# Designing a minibinder against a Roseibium helix-turn-helix transcriptional regulator

The target is a helix-turn-helix transcriptional regulator from Roseibium, possibly just one domain of it.

Target sequence: MNATAEMLTSREQEAFASDTAIMTIDEVLADTKLGKTTVYELMATGTFPKSFKLVGKKMVWLRSEIEHWKRWRIEVSKGDERWHPPAE

Starting binder: SVEIERRGYALIARTKELIEETKRLLREGASAEEYEALIEQLEEVFNAIDALVEEAEDKPVDDRLVDRLYDNMMILAVAVKNLREAIAAQQ

Predicted starting complex, target first:
């Protein structure tokens, strides 16, 4: 076990992994309960986190951004606001 | 692959045709039945592009074509949304 692993609790290790986790389209659909065309529509209109290419051609999302978007939708959303990644 | 790229360009061309038809129907107005028929065609192309990009993941395909295919999926999704809103406005 290295010093970094000893400095983190199980909860902190899970939070770190969640913050850097990558989600596929199927994982996003299961997590958000949205339809696929809805996700593409929301990305096109700036009200959903933008996907990016991982190695090769596969489009993925950061889980941290999906979780932030879900909170944003609950607390503030009225359709015309653009989603932004969380401030530091 | 040459075969995937040919199919990709055909789907891009089909998207352009359907987007022009969407613009025309929204501008001129159409029945809910006409809007629904166009939605079906838009979704068919959306699903075909989705399957093609999945098929292309591990193959030698021009990255710019793949980017265009993803852009077309976004355009198709917006067109479907706009047509559904037009149907809802008739009710």
């Amino acid at each position: 076990m290295n010093a970094t692993a000893e400095m983190l609790t199980s909860r902190e290790q899970e939070a770190f992994a969640s913050d850097t986790a990558i989600m596929t389209i199927d994982e996003v659909l299961a997590d958000t309960k949205l339809g696929k065309t809805t996700v593409y529509e929301l990305m096109a209109t700036g009200t959903f986190p933008k996907s990016f290419k991982l190695v090769g051609k596969k489009m993925v999302w950061l889980r941290s951004e999906i979780e932030h978007w879900k909170r944003w939708r609950i607390e503030v959303s009225k359709g015309d606001e653009r989603w932004h990644p969380p401030a530091e | 692959s040459v075969e995937i790229e040919r199919r990709g360009y055909a789907l891009i061309a089909r998207t352009k045709e359907l987007i022009e038809e969407t613009k025309r129907l929204l501008r001129e107005g159409a029945s809910a039945e006409e809007y629904e028929a166009l939605i079906e065609q838009l979704e068919e192309v959306f699903n075909a592009i989705d399957a093609l990009v999945e098929e292309a993941e591990d193959k030698p395909v021009d990255d710019r074509l793949v980017d265009r295919l993803y852009d077309n999926m976004m355009i198709l999704a917006v067109a479907v949304k706009n047509l559904r809103e037009a149907i809802a406005a008739q009710q």

Every structure and every effect on binding described here is a computer prediction rather than a measurement.

## Round 1: F46W and Y70R

Q: What happens when the binder takes F46W in helix 2 and Y70R in helix 3?

A: The result is a predicted loss, and the starting design remains the running best. Originally, Phe46 rests against the target's Lys36, Thr37 and Tyr40, while Tyr70 lies on its Tyr40 and Met59 and hydrogen-bonds to its Lys57 backbone. The variant cannot be placed reliably, so neither swap can be singled out.

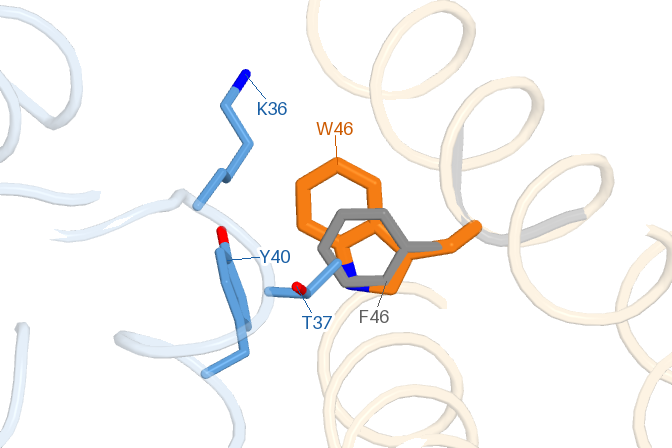
F46W, overlaid on the earlier pose, with the old side chain gray, the new one orange and target Lys36, Thr37 and Tyr40 blue. Here and below, any dashes link polar atoms that lie close in one sampled model; the text counts only contacts that most of the models share.

## Round 2: V53I

Q: What does one extra methyl group, V53I, do in the binder's helix 2?

A: It brings a large predicted gain and becomes the running best. Val53 makes no lasting contact, and Ile53 only grazes the target's Lys57. Nearby, however, the binder's Glu54 gains a salt bridge to target Lys58, and its Ala56 and Glu57 gain backbone hydrogen bonds to target Lys57, which loses its bridge to Asp63. Isoleucine may help seat the helix's end against this target loop.

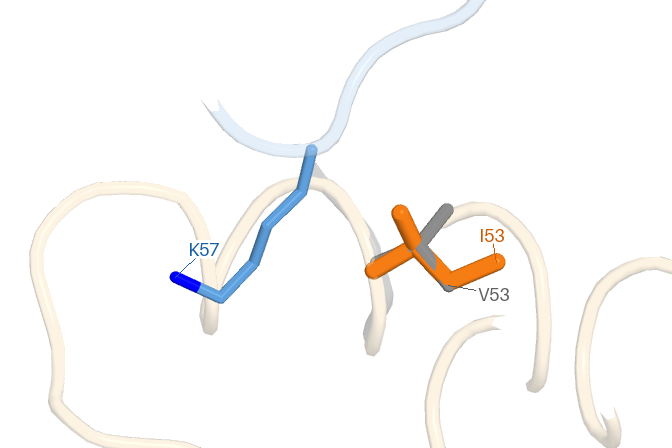
V53I beside target Lys57.

## Round 3: E54D and M74K

Q: How does the binder fare with E54D in helix 2 and M74K in helix 3?

A: It is predicted to bind more tightly, and both swaps join the running best. The shorter Asp54 keeps the salt bridge to target Lys58 and now nestles against that residue, as does the binder's Ile53. Lys74, like methionine, lays its hydrocarbon stem on target Met43 and Ala44, while the binder's Val78 leaves target Glu41. Either swap could be responsible.

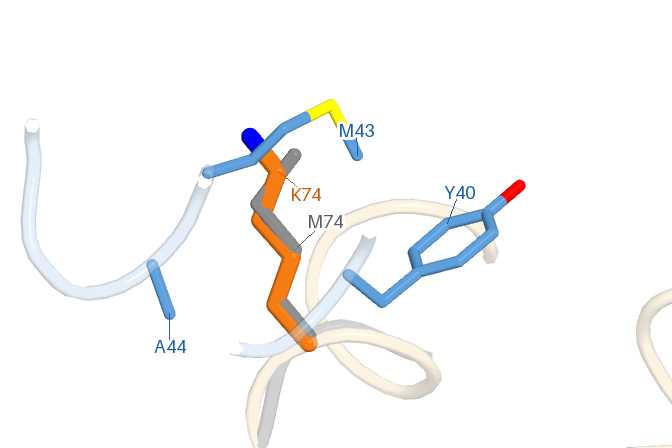
M74K with target Tyr40, Met43 and Ala44.

## Round 4: A56N and K59E

Q: What follows from A56N in the binder's helix 2 and K59E in the adjoining loop?

A: A large predicted loss follows, so both are dropped. Each position keeps its backbone hydrogen bond to target Lys57, but Asn56 lacks alanine's snug contact there. Target Lys58 trades its salt bridge with Asp54 for one with the binder's Glu57 and loses touch with Ile53. The added negative charge may rearrange the pairing, though asparagine could also be the cause.

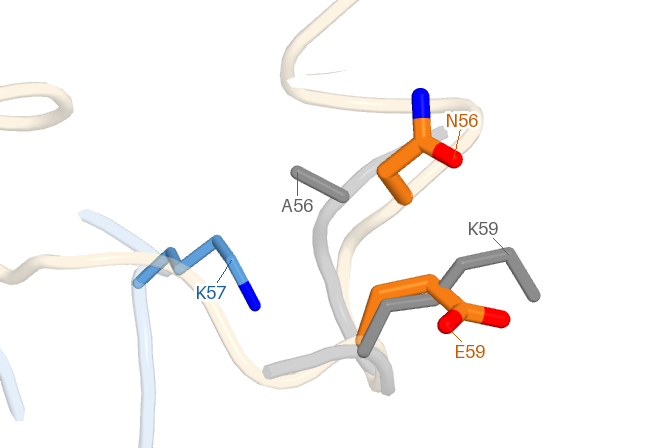
A56N and K59E near target Lys57.

## Round 5: A56E and A77Q

Q: What if two binder alanines grow, through A56E in helix 2 and A77Q in helix 3?

A: The variant is predicted to bind much more weakly and is set aside. Ala56 sits against target Lys57, and Ala77 against target Thr37, Tyr40 and Glu41. Longer side chains may crowd either spot, but no trustworthy pose emerges to show it.

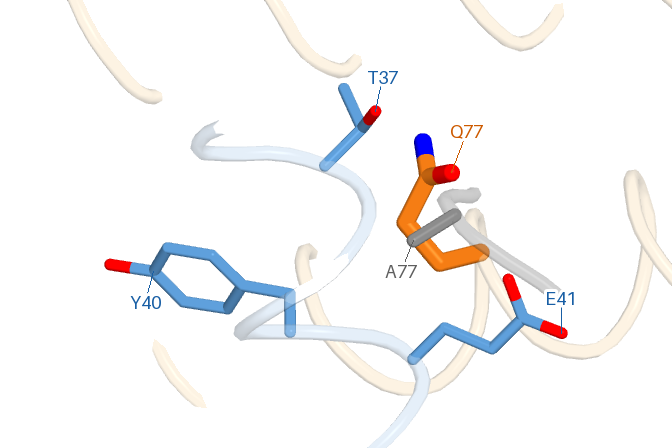
A77Q with target Thr37, Tyr40 and Glu41.

## Round 6: A77G and V80I

Q: How do A77G and V80I, both in the binder's helix 3, turn out?

A: They give a predicted gain and enter the running best. Gly77 gives up alanine's contact with target Tyr40 and only brushes Thr37 and Glu41. Ile80 reaches target Thr37, which valine does not steadily touch, and the binder's Val78 returns to Glu41. Less bulk at 77 may let the helix settle while isoleucine adds contact, but their shares are unknown.

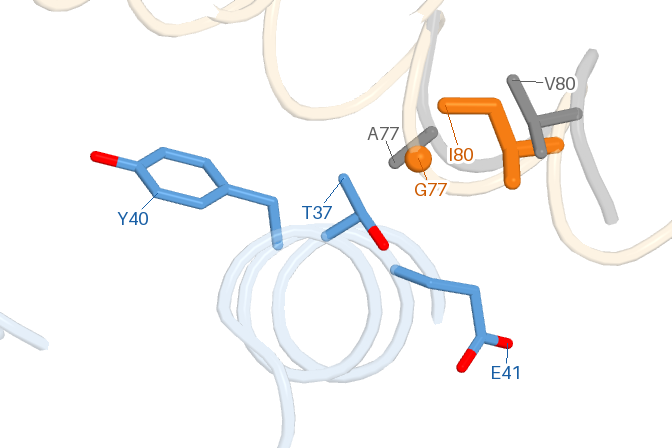
A77G and V80I with target Thr37, Tyr40 and Glu41.

## Round 7: Y70R and G77A

Q: What comes of combining Y70R and G77A in the binder's helix 3?

A: Predicted binding falls sharply, and neither is kept. Ala77 restores its earlier contacts, but Arg70 loses tyrosine's contact with target Tyr40 and puts a positive charge near target Lys53. The binder's Asp54 and Ala56 also let go of target Lys58 and Lys57. Repulsion is plausible, although this pair cannot separate the causes.

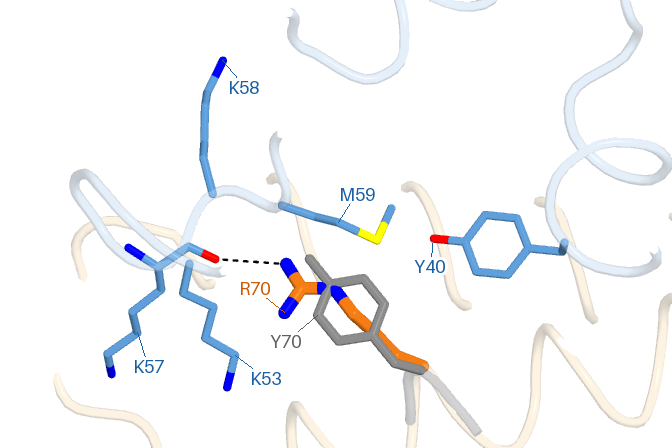
Y70R with target Tyr40, Lys53, Lys57, Lys58 and Met59.

## Round 8: D54P and M73L

Q: What is the effect of D54P in the binder's helix 2 with M73L in helix 3?

A: The effect is a large predicted loss, leaving the running best unchanged. Leu73 touches target Tyr40 as methionine does. Pro54 forfeits the salt bridge to target Lys58, and the binder's Ala56 and Glu57 each lose a hydrogen bond to target Lys57. Proline, which disrupts helices, is the likelier cause, though it is not tested alone.

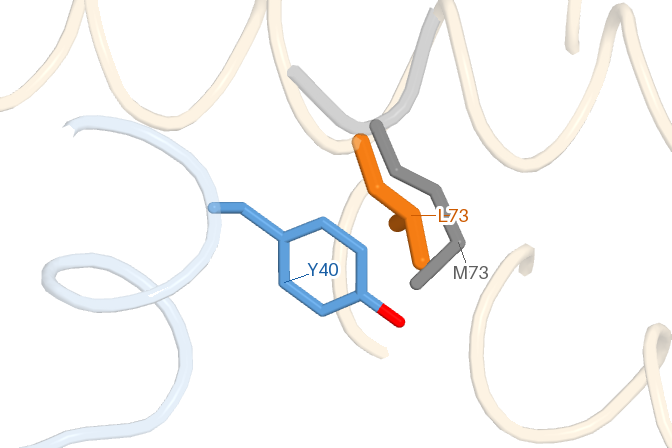
M73L beside target Tyr40.

## Round 9: F46N and K81L

Q: How does the binder respond to F46N in helix 2 and K81L in helix 3?

A: It is predicted to bind far more weakly, and both swaps are discarded. No dependable pose is found. Small, polar asparagine probably cannot replace the ring lying on target Lys36, Thr37 and Tyr40, and leucine cannot form Lys81's salt bridge with target Glu41. Either could matter.

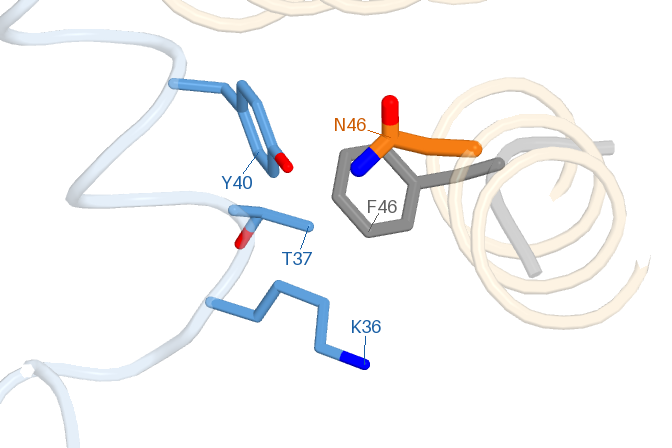
F46N with target Lys36, Thr37 and Tyr40.

## Round 10: F46L

Q: What does F46L do alone in the binder's helix 2?

A: It causes a large predicted loss, so phenylalanine stays. Leu46 still touches target Lys36 and Thr37 but misses Tyr40, and the binder's Tyr70 loses Tyr40 too. Being hydrophobic is apparently not enough: the flat ring's reach seems to hold this aromatic cluster together.

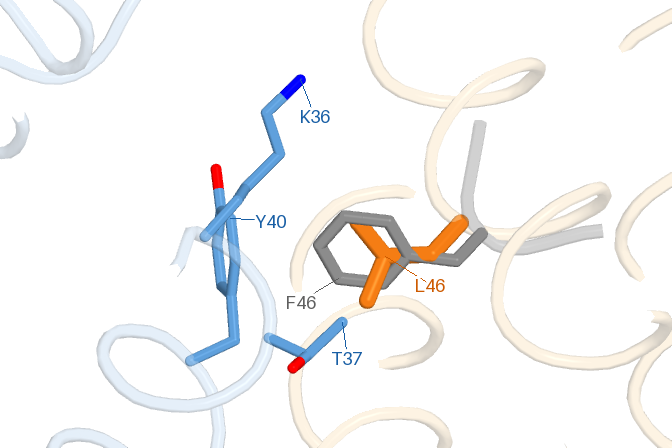
F46L with target Lys36, Thr37 and Tyr40.

## Round 11: Y70R

Q: And Y70R by itself, in the binder's helix 3?

A: This is a large predicted loss and is not kept. Arg70 still touches target Met59 and hydrogen-bonds to the Lys57 backbone, but loses Tyr40, Lys53 and the Met59 backbone bond. The binder's Asp54, Ala56 and Glu57 shed bonds to the target loop, although Asp63 regains its salt bridge. This swap alone could account for round 7, and tyrosine's ring seems to steady the wider interface.

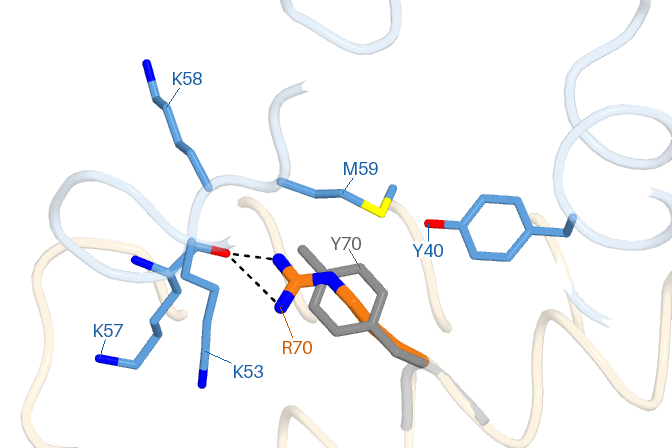
Y70R with target Tyr40, Lys53, Lys57, Lys58 and Met59.

## Round 12: A56F and E57F

Q: What happens with A56F and E57F at the end of the binder's helix 2?

A: The pair is predicted to bind more weakly and goes no further. Phe57 rests on target Val55 and Gly56, while Phe56 only skims Lys57. The binder's positions 56, 57 and 59 all lose their backbone hydrogen bonding with target Lys57. Added hydrophobic contact seems a poor trade for that close fit.

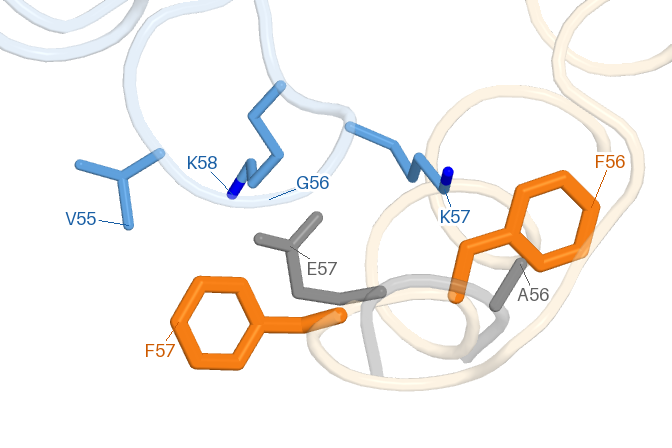
A56F and E57F with target Val55, Gly56, Lys57 and Lys58.

## Round 13: F46Q and Y70Q

Q: How do F46Q in the binder's helix 2 and Y70Q in helix 3 fare?

A: They produce a large predicted loss, and the running best stands. Both rings that meet target Tyr40 give way to flexible, polar glutamine. The pose is too uncertain to read, but the outcome agrees with the single swaps at these positions.

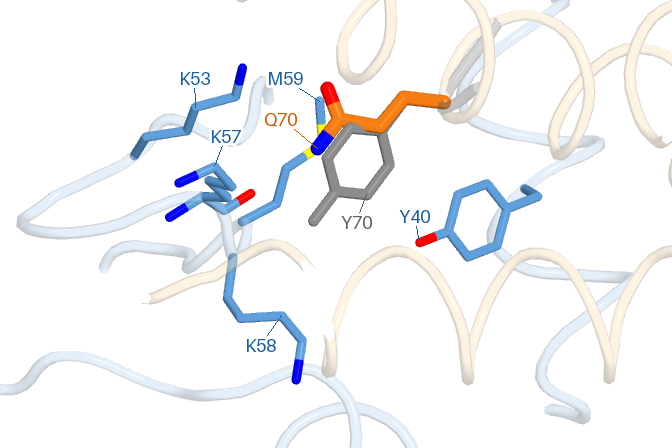
Y70Q, overlaid on the earlier pose, with target Tyr40, Lys53, Lys57, Lys58 and Met59.

## Round 14: E28R and D54E

Q: What results from E28R in the binder's helix 1 and D54E in helix 2?

A: A predicted loss results, so neither carries forward. Position 28 has no regular target contact before or after. Glu54 keeps the salt bridge to target Lys58 and also leans against it, so the contacts do not explain the loss. Together with round 3, this hints at a preference for aspartate without isolating it.

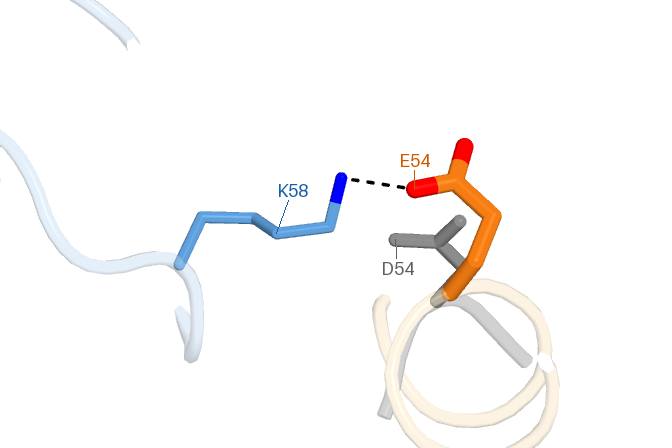
D54E beside target Lys58.

## Round 15: F46Y

Q: What does adding a hydroxyl, F46Y, do in the binder's helix 2?

A: The variant is predicted to bind much more weakly and is dropped. It has no reliable pose, so the reason is an inference: the site formed by target Lys36, Thr37 and Tyr40 may lack room or a partner for the hydroxyl. Since leucine also loses, the fit seems specific to phenylalanine.

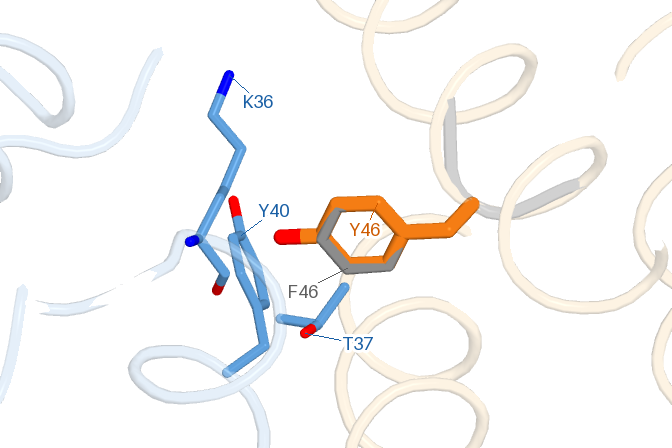
F46Y, overlaid on the earlier pose, with target Lys36, Thr37 and Tyr40.

## Round 16: D50G and E57D

Q: What about D50G and E57D, both in the binder's helix 2?

A: Together they give a predicted loss and are left behind. Asp57 retains the backbone hydrogen bonding with target Lys57, while its contact shifts from Gly56 to Lys58. Gly50 gives up the salt bridge to target Lys36 and may loosen the helix, making it the likelier, though unproven, cause.

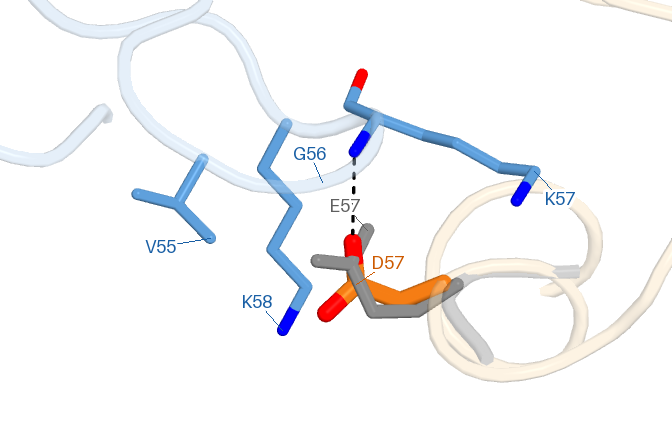
E57D with target Val55, Gly56, Lys57 and Lys58.

## Round 17: K74D and K81R

Q: What happens when the binder's helix 3 takes K74D and K81R?

A: The outcome is a large predicted loss, so both lysines stay. Short Asp74 touches target Ala44 but no longer Met43. Arg81 remains against target Glu41 yet loses the salt bridge, despite its positive charge. Side-chain length and geometry could matter at either site.

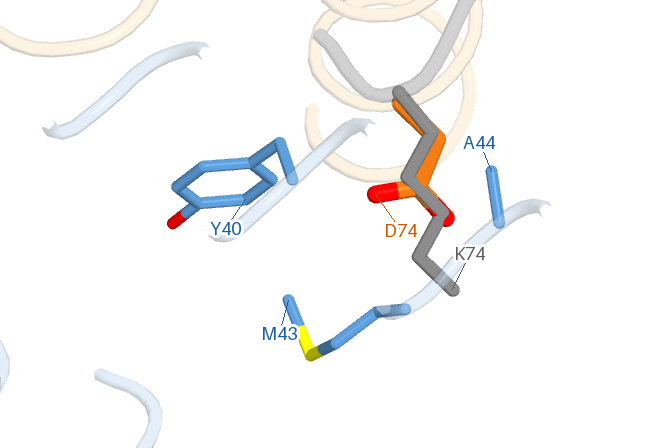
K74D with target Tyr40, Met43 and Ala44.

## Round 18: Y70E and K74D

Q: How does the same helix do with Y70E and K74D?

A: This variant is predicted to bind far more weakly and is not adopted. Glu70 forms a salt bridge with target Lys53 and still touches Met59, but loses Tyr40 and tyrosine's hydrogen bonds. Asp74 again misses target Met43, and the binder's Ala56 and Glu57 lose bonds to target Lys57. The new charge pair apparently cannot offset these combined losses.

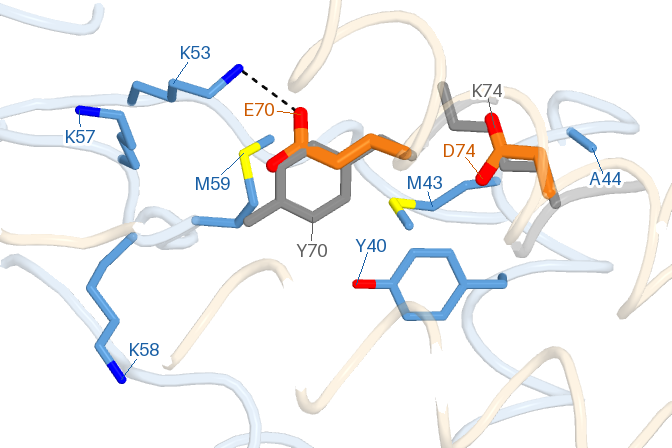
Y70E and K74D with target Tyr40, Met43, Ala44, Lys53, Lys57, Lys58 and Met59.

## Round 19: K59Q

Q: What does K59Q do in the binder's loop between helices 2 and 3?

A: Predicted binding is essentially unchanged, and the running best keeps lysine. Gln59 makes the same hydrogen bond to target Lys57. That bond uses the binder's backbone, which probably explains why this side-chain swap matters so little.

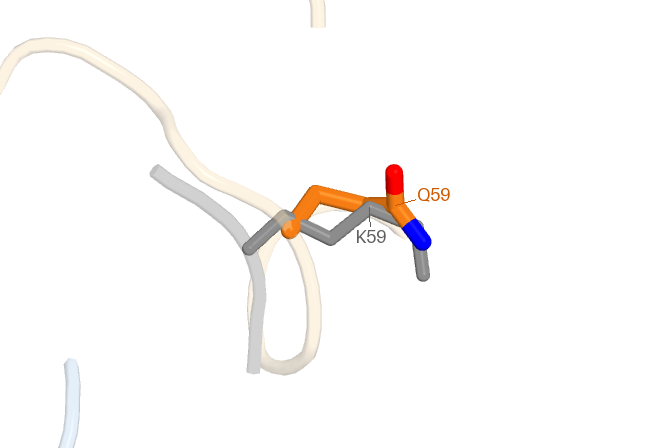
K59Q, with no target residue close enough to be drawn.

## The final design

The best design overall comes from round 6 and carries V53I, E54D, M74K, A77G and V80I. It is predicted to bind far more tightly than the start, with a confidently modelled interface.

Final binder: SVEIERRGYALIARTKELIEETKRLLREGASAEEYEALIEQLEEVFNAIDALIDEAEDKPVDDRLVDRLYDNMKILGVAIKNLREAIAAQQ

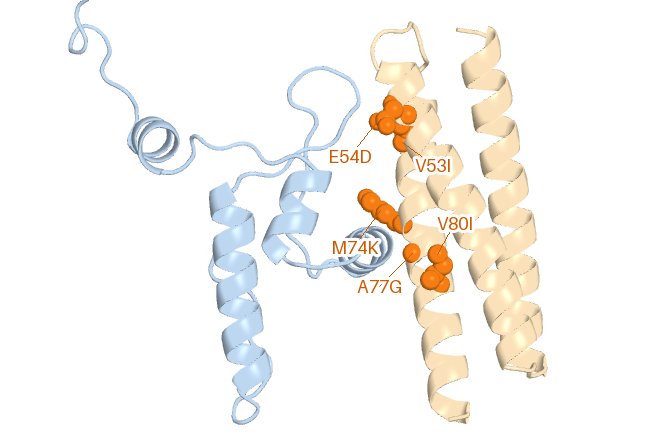
The final complex, with the target pale blue, the binder pale orange and the side chains that differ from the start as orange spheres.

## What this target wants from a binder

The predictions favor aromatic rings around the target's Tyr40: phenylalanine at binder position 46 and tyrosine at 70, with Met73 alongside. Even leucine or tyrosine at 46, or arginine at 70, brings a large predicted loss on its own.

At the target's Lys57 and Lys58 loop, they favor a close backbone fit from binder positions 56, 57 and 59. Isoleucine at 53, the one swap with an isolated predicted gain, seems to support that fit. Alanine appears to suit 56, while 59 accepts lysine or glutamine.

The favored design also pairs charges: binder Asp50, Asp54 and Asp67 meet target Lys36, Lys58 and Lys53, and binder Lys81 meets target Glu41. Along helix 3, it has a long side chain at 74 to reach target Met43, glycine at 77 and isoleucine at 80 against target Thr37, though these are tested only in pairs.

With the same caution about paired swaps, the predictions argue against glycine at 50, proline at 54, larger residues at 56, aspartate at 74, and trading a well-seated ring for a salt bridge.